# Reshaping a minibinder against a bacterial toxin

The target, a toxin from Gammaproteobacteria: MNDKSVRKHIKVTAKARNDLLEIGNFTESKWGRSQRNHYLKQMDEAFNLIGDSPKIGKDRSHVLAGYRSFQQGSHVIYYRESETIEIIRVLHERMDVERHIQKA

The starting minibinder, 93 residues long: SPELNAELAAELREFLNKMADELNANSAEAQELIDEIVAIMAEDDPNESKQSKQRRIVAKMEELAPVLTDDEEEADSAPLLMALFLEALMDRQ

Predicted complex (target, then binder):
């Protein structure tokens, strides 16, 4: 189905790509390849939804100007909107901030 | 309370120092900005809203980020992580 509305290009940063790789590896190790593929497909669908409707995520400007977040499963997609949609990080809903800092 | 604010400021300093160390960027300039951030966090002003205090700290964190890195990916990620950690601390205040 072709969507004729203006759709912004989604740019997934290198950090966000690595987040997805880690999510995929963890999901596969815990629940197998089929569940990993299913979850990553849901994540891809969430990215497409954000591209279609950038304002669908929560406004997080009080945290950092211009940011929005969108929860998918146990993870939160942090993105900002300019000429493109930039997916900056995909973090677990609990304590991912400290884990990403504490990993050497 | 002044005691809670001091505790949260110490946690914030530990987080920011760890980030600066991981980025190999714990310079004198970085420490000056970290000291300013921590001082704001430790303030106990009943006439200032949490949102106002948070905004003042975030502005300093945005000044800190380019001192910590000139790598494009880290420059996007670092302020987001700092601001999310701050939000969690402000929720406890």
């Amino acid at each position: 189905m072709n969507d004729k509305s203006v759709r912004k290009h989604i740019k997934v940063t290198a950090k966000a790509r690595n987040d997805l790789l880690e999510i995929g590896n963890f999901t596969e190790s815990k629940w197998g390849r089929s569940q990993r593929n299913h979850y990553l497909k849901q994540m891809d669908e969430a990215f497409n939804l954000i591209g279609d409707s950038p304002k669908i995520g929560k406004d997080r400007s009080h945290v950092l100007a211009g940011y929005r977040s969108f929860q998918q499963g146990s993870h939160v997609i942090y993105y900002r909107e300019s000429e493109t949609i930039e997916i900056i990080r995909v973090l677990h809903e609990r304590m991912d901030v400290e884990r990403h800092i504490q990993k050497a | 309370s002044p005691e809670l604010n001091a505790e949260l400021a110490a946690e914030l300093r530990e987080f920011l120092n760890k980030m600066a160390d991981e980025l190999n960027a714990n310079s004198a300039e970085a420490q000056e900005l970290i000291d300013e951030i921590v001082a704001i966090m430790a303030e106990d002003d009943p006439n200032e809203s949490k949102q106002s205090k948070q905004r003042r700290i975030v502005a300093k964190m945005e000044e800190l980020a380019p001192v910590l890195t000139d790598d494009e990916e880290e420059a996007d990620s670092a302020p987001l992580l700092m601001a999310l950690f701050l939000e969690a601390l402000m929720d406890r205040q």

The site combines target strands (Y67, Y78, R80, I88, R89), a loop (R60 to L64), the region around K15 and a helix near the C-terminus (V97 to K103). The binder meets it mainly through helix 4, helped by helices 1 and 3.

All structures here are modeled, so every effect on binding is a prediction, not a measurement. Each mutant adds substitutions to the incumbent, the best binder so far.

## 1. What does S27T+L81I+D91N do?

Prediction: This mutant is a better predicted binder and becomes the incumbent. On helix 4, L81 rests against target V97, whereas the branched I81 only grazes target R89 and L91. Binder positions 27 and 91 make no lasting contact before or after. Other contacts also fade, so the interface does not explain the gain.

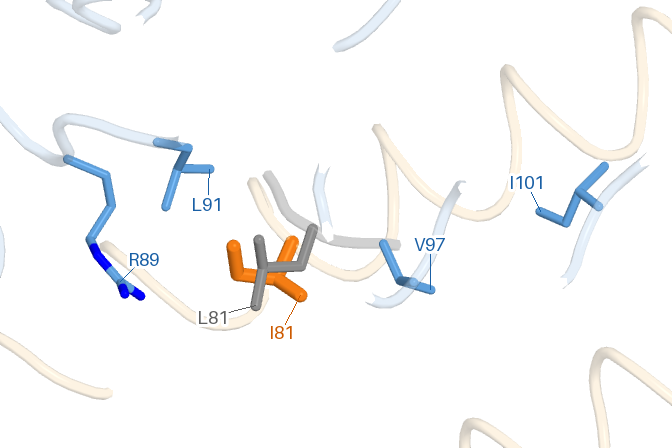
L81I near target R89, L91, V97 and I101, with the old side chain gray, the new one orange and the target blue. The close-ups each come from a single predicted structure, whose polar contacts are dashed; the text follows the consensus of the predictions, so the two can differ.

## 2. How does Q54R+L80Y fare?

Prediction: Predicted binding is much weaker, and the incumbent stays. Binder Q54 on helix 3 normally hydrogen-bonds to the backbone of target H62, while L80 on helix 4 nestles among target Y67, Y78, I88 and R89. Tyrosine may fit that pocket badly, but the mutant cannot be placed reliably, and either substitution could be responsible.

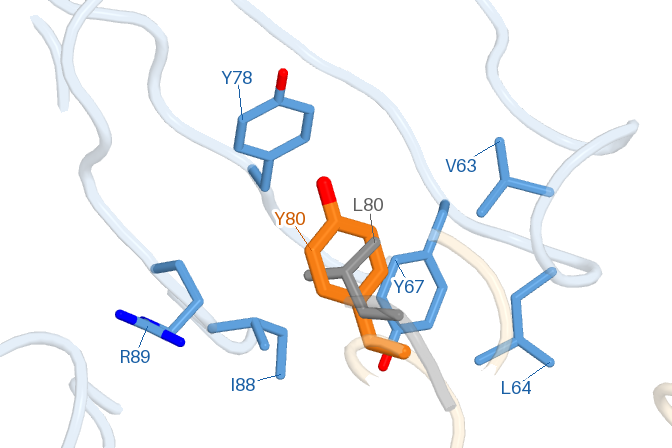
L80Y with target Y67, Y78, I88 and R89.

## 3. What about Q54R+S77D+F85K?

Prediction: The result is a far poorer predicted binder, despite new salt bridges. Binder D77 pairs with target K15 and R89, replacing serine's hydrogen bond to R89. Binder K85 pairs with target E98 but gives up phenylalanine's contact with I101, and R54 loses the hydrogen bond to target H62. Exposed charge pairs may not repay those losses.

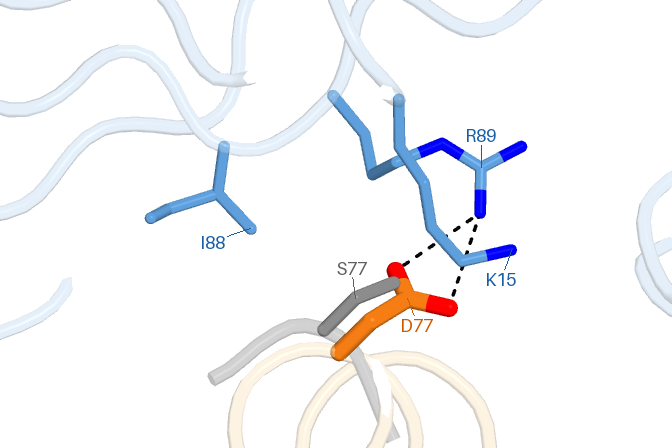
S77D with target K15, I88 and R89.

## 4. How does E73Q+P79V compare?

Prediction: Predicted binding is stronger, making this the new incumbent. On helix 4, P79 only brushes target L64, but V79 settles against it, as does binder L80. Valine also restores the backbone NH that proline lacks, possibly steadying the helix. Binder Q73 keeps glutamate's hydrogen bond to the backbone of target A14 but loses the one to K15. Neither substitution can claim sole credit.

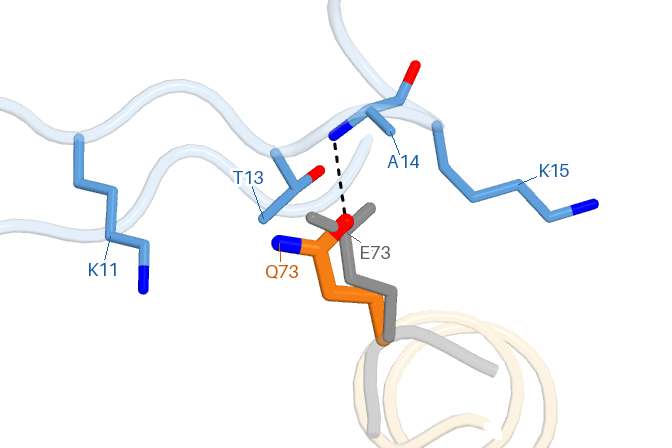
E73Q with target T13, A14 and K15.

## 5. What happens with V58E+L84I?

Prediction: This pair gives much weaker predicted binding, with no dependable placement on the target. In the incumbent, V58 on helix 3 skims target V63 and L64, and L84 on helix 4 leans on target Y78. A charge beside that nonpolar loop could be costly, though isoleucine's different shape may contribute.

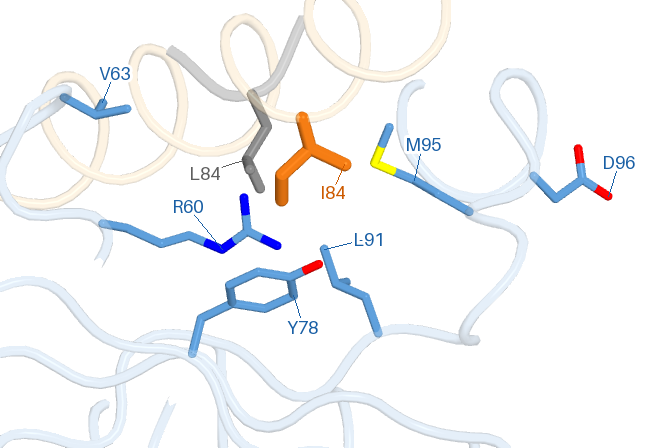
L84I with target V63, Y78 and L91.

## 6. Where does F15N+Q73E lead?

Prediction: It yields a better predicted binder, which takes over as incumbent. On helix 1, F15 has by now no lasting target contact, while the smaller, polar N15 touches target I101. Binder position 73 returns to glutamate with its contacts to target T13 and A14 unchanged. The visible difference is at 15, but the substitutions are not tested separately.

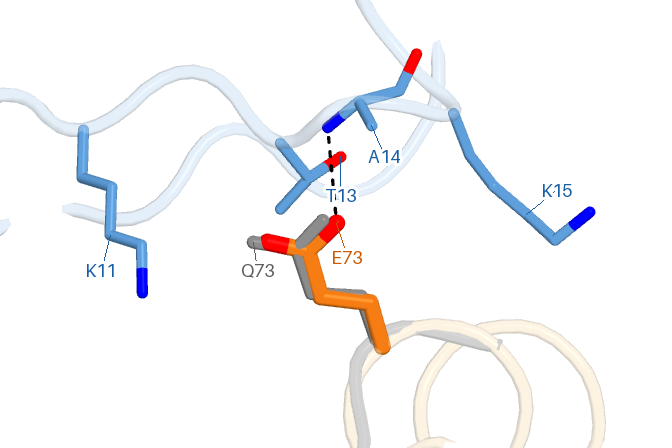
Q73E with target T13, A14 and K15.

## 7. What does V79Y+L84Q do?

Prediction: Predicted binding is far weaker, and no trustworthy complex emerges. Binder V79 normally meets target L64, and L84 covers target V63 and Y78. Added bulk at one position and a polar amide at the other could each spoil this hydrophobic fit.

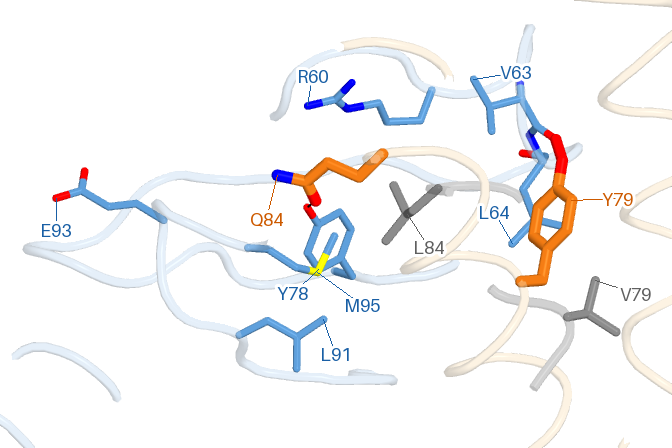
V79Y and L84Q with target V63, L64 and Y78.

## 8. How about E14A+A88H?

Prediction: Predicted binding is about the same, so the incumbent stays. Binder position 14, on helix 1, is off the interface either way. On helix 4, H88 reaches target V97, which alanine does not. Binder M19 and I81 meanwhile lose target I101, and E22 stops lying against target Q102, perhaps cancelling any benefit.

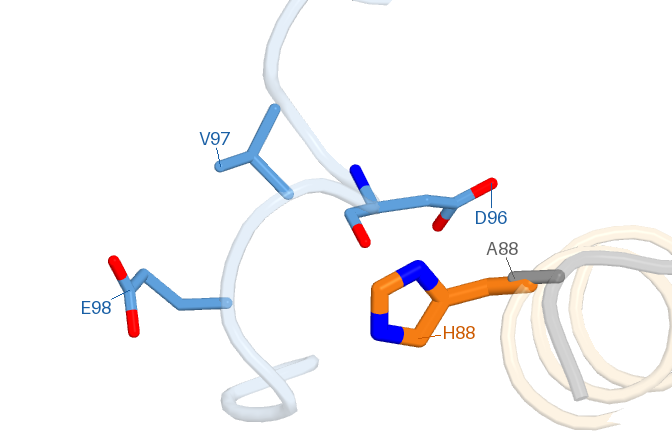
A88H with target D96, V97 and E98.

## 9. How does L80A+I81L fare?

Prediction: The mutant is a much poorer predicted binder, with an uncertain position on the target. Alanine is probably too small to fill L80's pocket among target Y67, Y78, I88 and R89. Binder I81, which in the incumbent meets target H100 and I101, reverts to the starting leucine and may add to the loss.

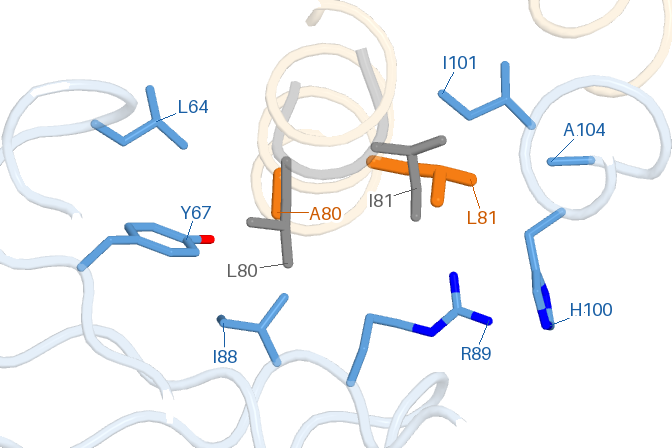
L80A and I81L with target Y67, I88, R89, H100 and I101.

## 10. What comes of E14A+K18S?

Prediction: There is no real change in predicted binding. On helix 1, K18 only grazes target I101 and Q102, and the shorter serine falls out of reach. With binder position 14 also out of contact, there seems little to lose.

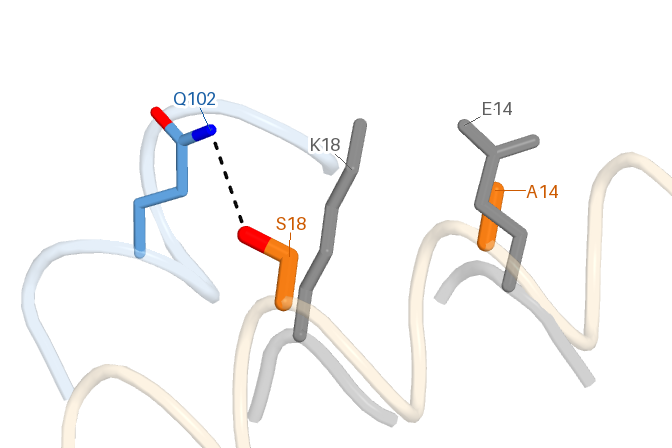
K18S and E14A, with target Q102.

## 11. And E14A+A59E?

Prediction: Predicted binding stays level with the incumbent's. Neither binder position 14 nor 59, on helix 3, engages the target before or after, so moving a negative charge between them plausibly matters little.

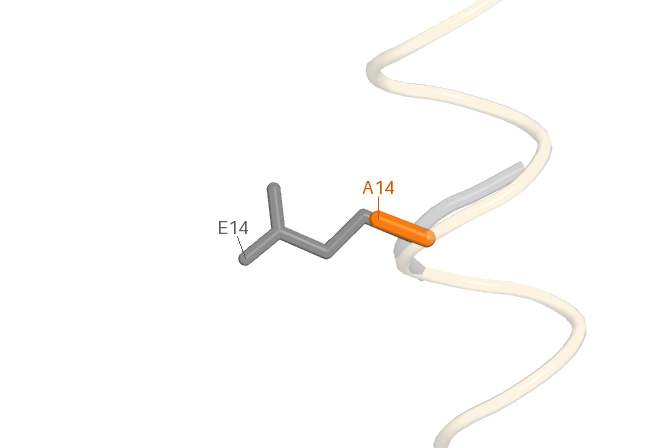
E14A, with no target residue close enough to draw.

## 12. What does M19L+S77E+F85R do?

Prediction: These substitutions make a far poorer predicted binder. Binder E77 forms a salt bridge with target K15 but drops serine's hydrogen bond to R89. Binder L19 and R85 lose the hydrophobic contacts that methionine and phenylalanine make with target I101 and V97. Hydrogen bonds to the backbone of target H62 and A14 also vanish, suggesting a widely disturbed fit.

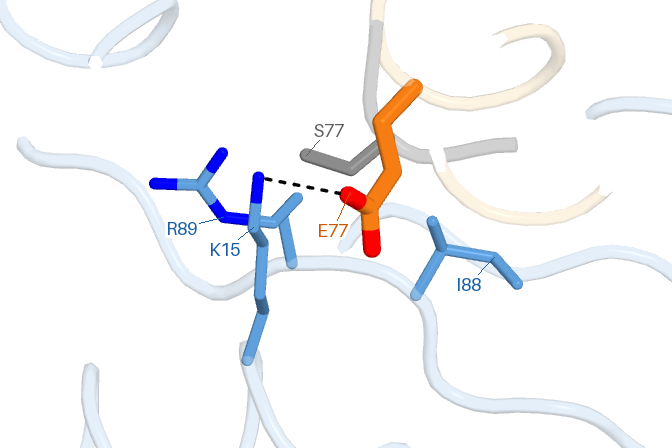
S77E with target K15, I88 and R89.

## 13. How does K18I+F85R compare?

Prediction: Predicted binding is essentially unchanged. Binder I18 skims target R99 instead of I101 and Q102. Binder R85 abandons target V97 and sits near the like-charged R99, while M19 and I81 lose target I101. The contacts do not explain this tolerance, but F85R alone seems unlikely to account for mutant 12.

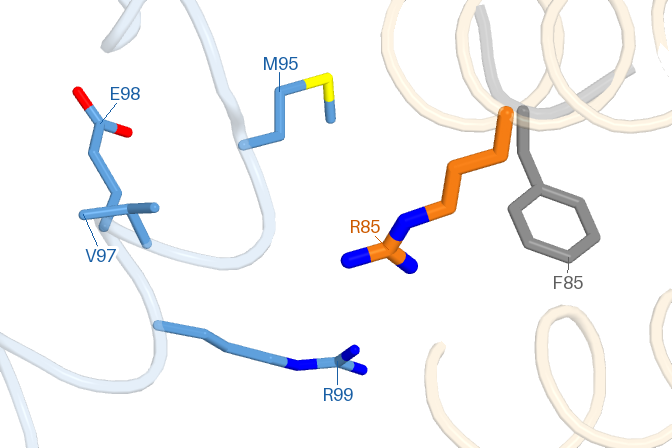
F85R with target V97, E98 and R99.

## 14. What about N15A+L80Q?

Prediction: Much weaker predicted binding follows, without a reliable bound arrangement. Alanine shortens binder N15, which touches target I101. Glutamine puts a polar group where L80 meets target Y67, Y78 and I88. Each replacement of L80 has a companion substitution, but their shared outcome suggests that the pocket prefers leucine's size and hydrophobicity.

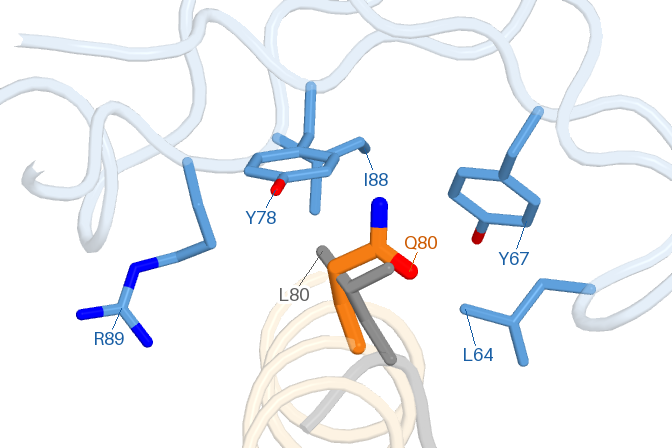
L80Q with target Y67, Y78, I88 and R89.

## 15. What happens with F85L+E87R?

Prediction: This is a much poorer predicted binder, and its placement is unresolved. On helix 4, E87 normally forms a salt bridge with target R60, hydrogen-bonds to H62 and touches V63. Arginine would put a positive charge opposite R60. That seems likelier to hurt than shrinking binder F85 beside target V97, since position 85 tolerates arginine in mutant 13.

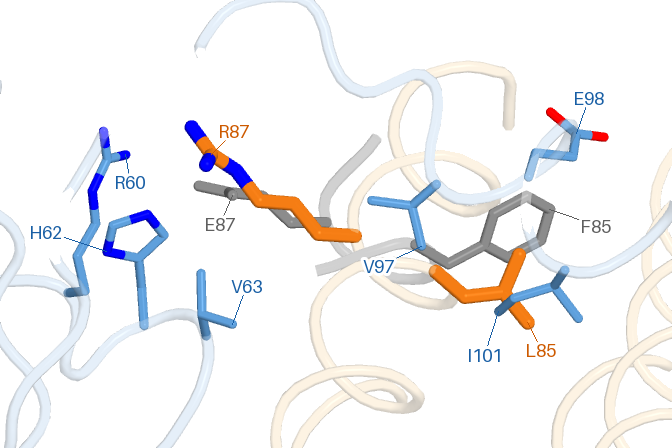
E87R and F85L with target R60, H62, V63 and V97.

## 16. How does E22V+E87Y fare?

Prediction: Predicted binding is weaker. Binder Y87 lies against target H62 and V63 but loses glutamate's salt bridge and hydrogen bond. On helix 1, V22 touches target Q102 and A104 but cannot keep E22's hydrogen bond to the Q102 backbone. Nonpolar contact appears a poor exchange for these polar links.

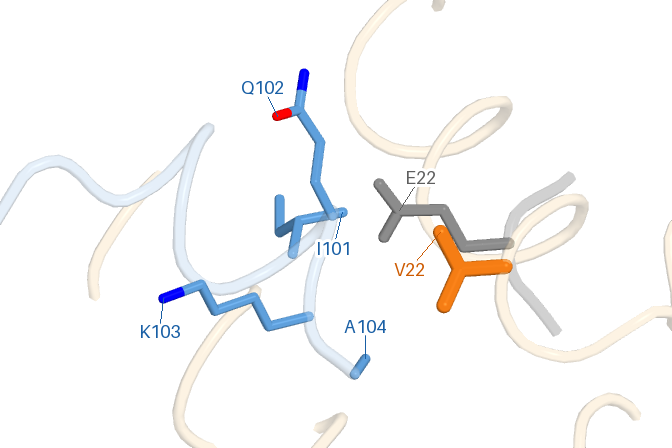
E22V with target I101, Q102 and A104.

## 17. What does E73Q+L84I+F85Y do?

Prediction: The mutant is a poorer predicted binder. Binder Q73 loses the hydrogen bond to target A14, although glutamine keeps it in mutant 4. Binder I84 retains target Y78 but trades V63 for D96, and Y85 shifts from target V97 to R99, H100 and I101. Helix 4 may be seated less well. Since L84I permits a modeled complex here, V58E becomes the stronger suspect in mutant 5.

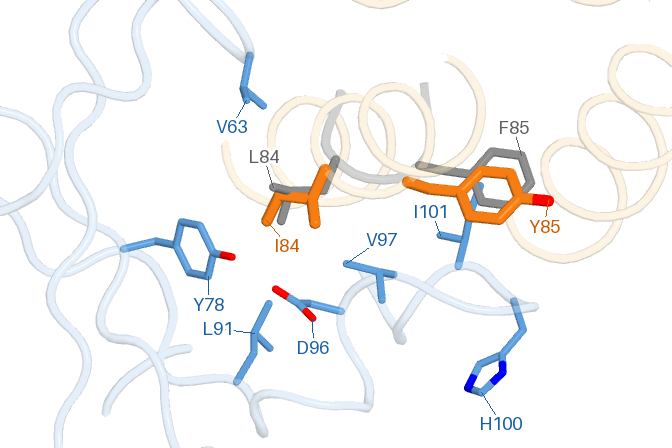
L84I and F85Y with target Y78, D96, V97 and I101.

## 18. What comes of E22R+E73L?

Prediction: Predicted binding is far weaker. Binder R22 loses hold of target Q102. Binder L73 still touches target T13 and A14, but its side chain cannot hydrogen-bond. Losing both links to the target backbone may loosen opposite edges of the interface.

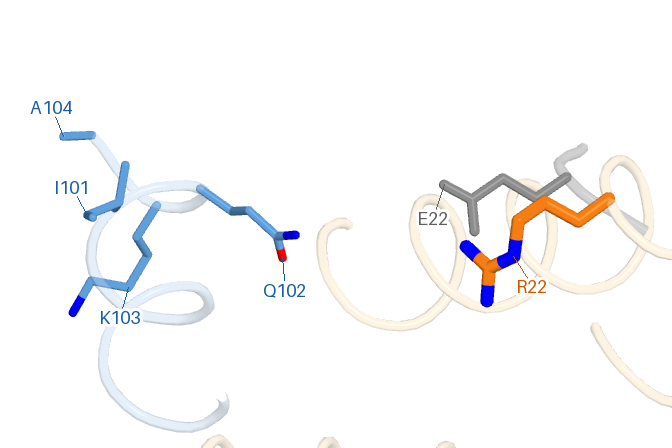
E22R with target I101, Q102 and K103.

## The resulting design

The best design is mutant 6, which carries F15N+S27T+P79V+L81I+D91N relative to the start. It is a far better predicted binder, with a confidently modeled interface.

Its sequence: SPELNAELAAELRENLNKMADELNANTAEAQELIDEIVAIMAEDDPNESKQSKQRRIVAKMEELAPVLTDDEEEADSAVLIMALFLEALMNRQ

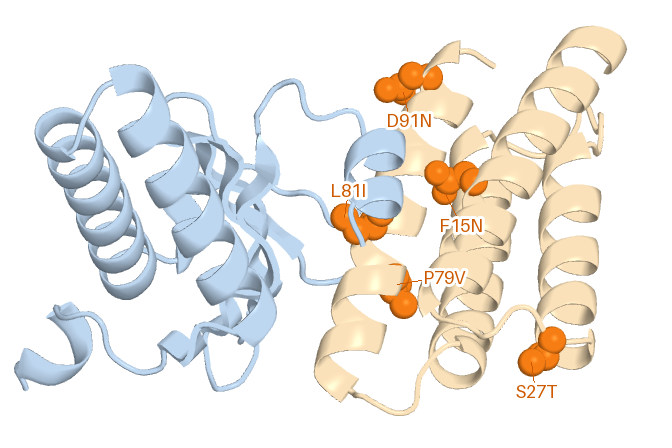
The final complex, with the target pale blue, the binder pale orange and side chains that differ from the start as orange spheres.

## What this target wants

The predictions favor a hydrophobic face on binder helix 4: L80 among target Y67, Y78, I88 and R89, L84 against V63 and Y78, V79 against L64, and I81 against H100 and I101. On helix 1, binder N15 and M19 also meet target I101.

Around that face, they favor polar partners: binder E87 for target R60 and H62, D76 for target R80, and S77 for target R89. Binder E22, Q54 and E73 hydrogen-bond to the target backbone at Q102, H62 and A14. Binder positions 14, 18, 59 and 88 look permissive, and 85 can vary in some settings.

Because substitutions come in groups, the cautions are inferences. The predictions argue against replacing binder L80 or L84, putting acids at 58 or 77, placing arginine at 54 or 87, and trading the glutamates at 22, 73 or 87 for hydrophobic side chains.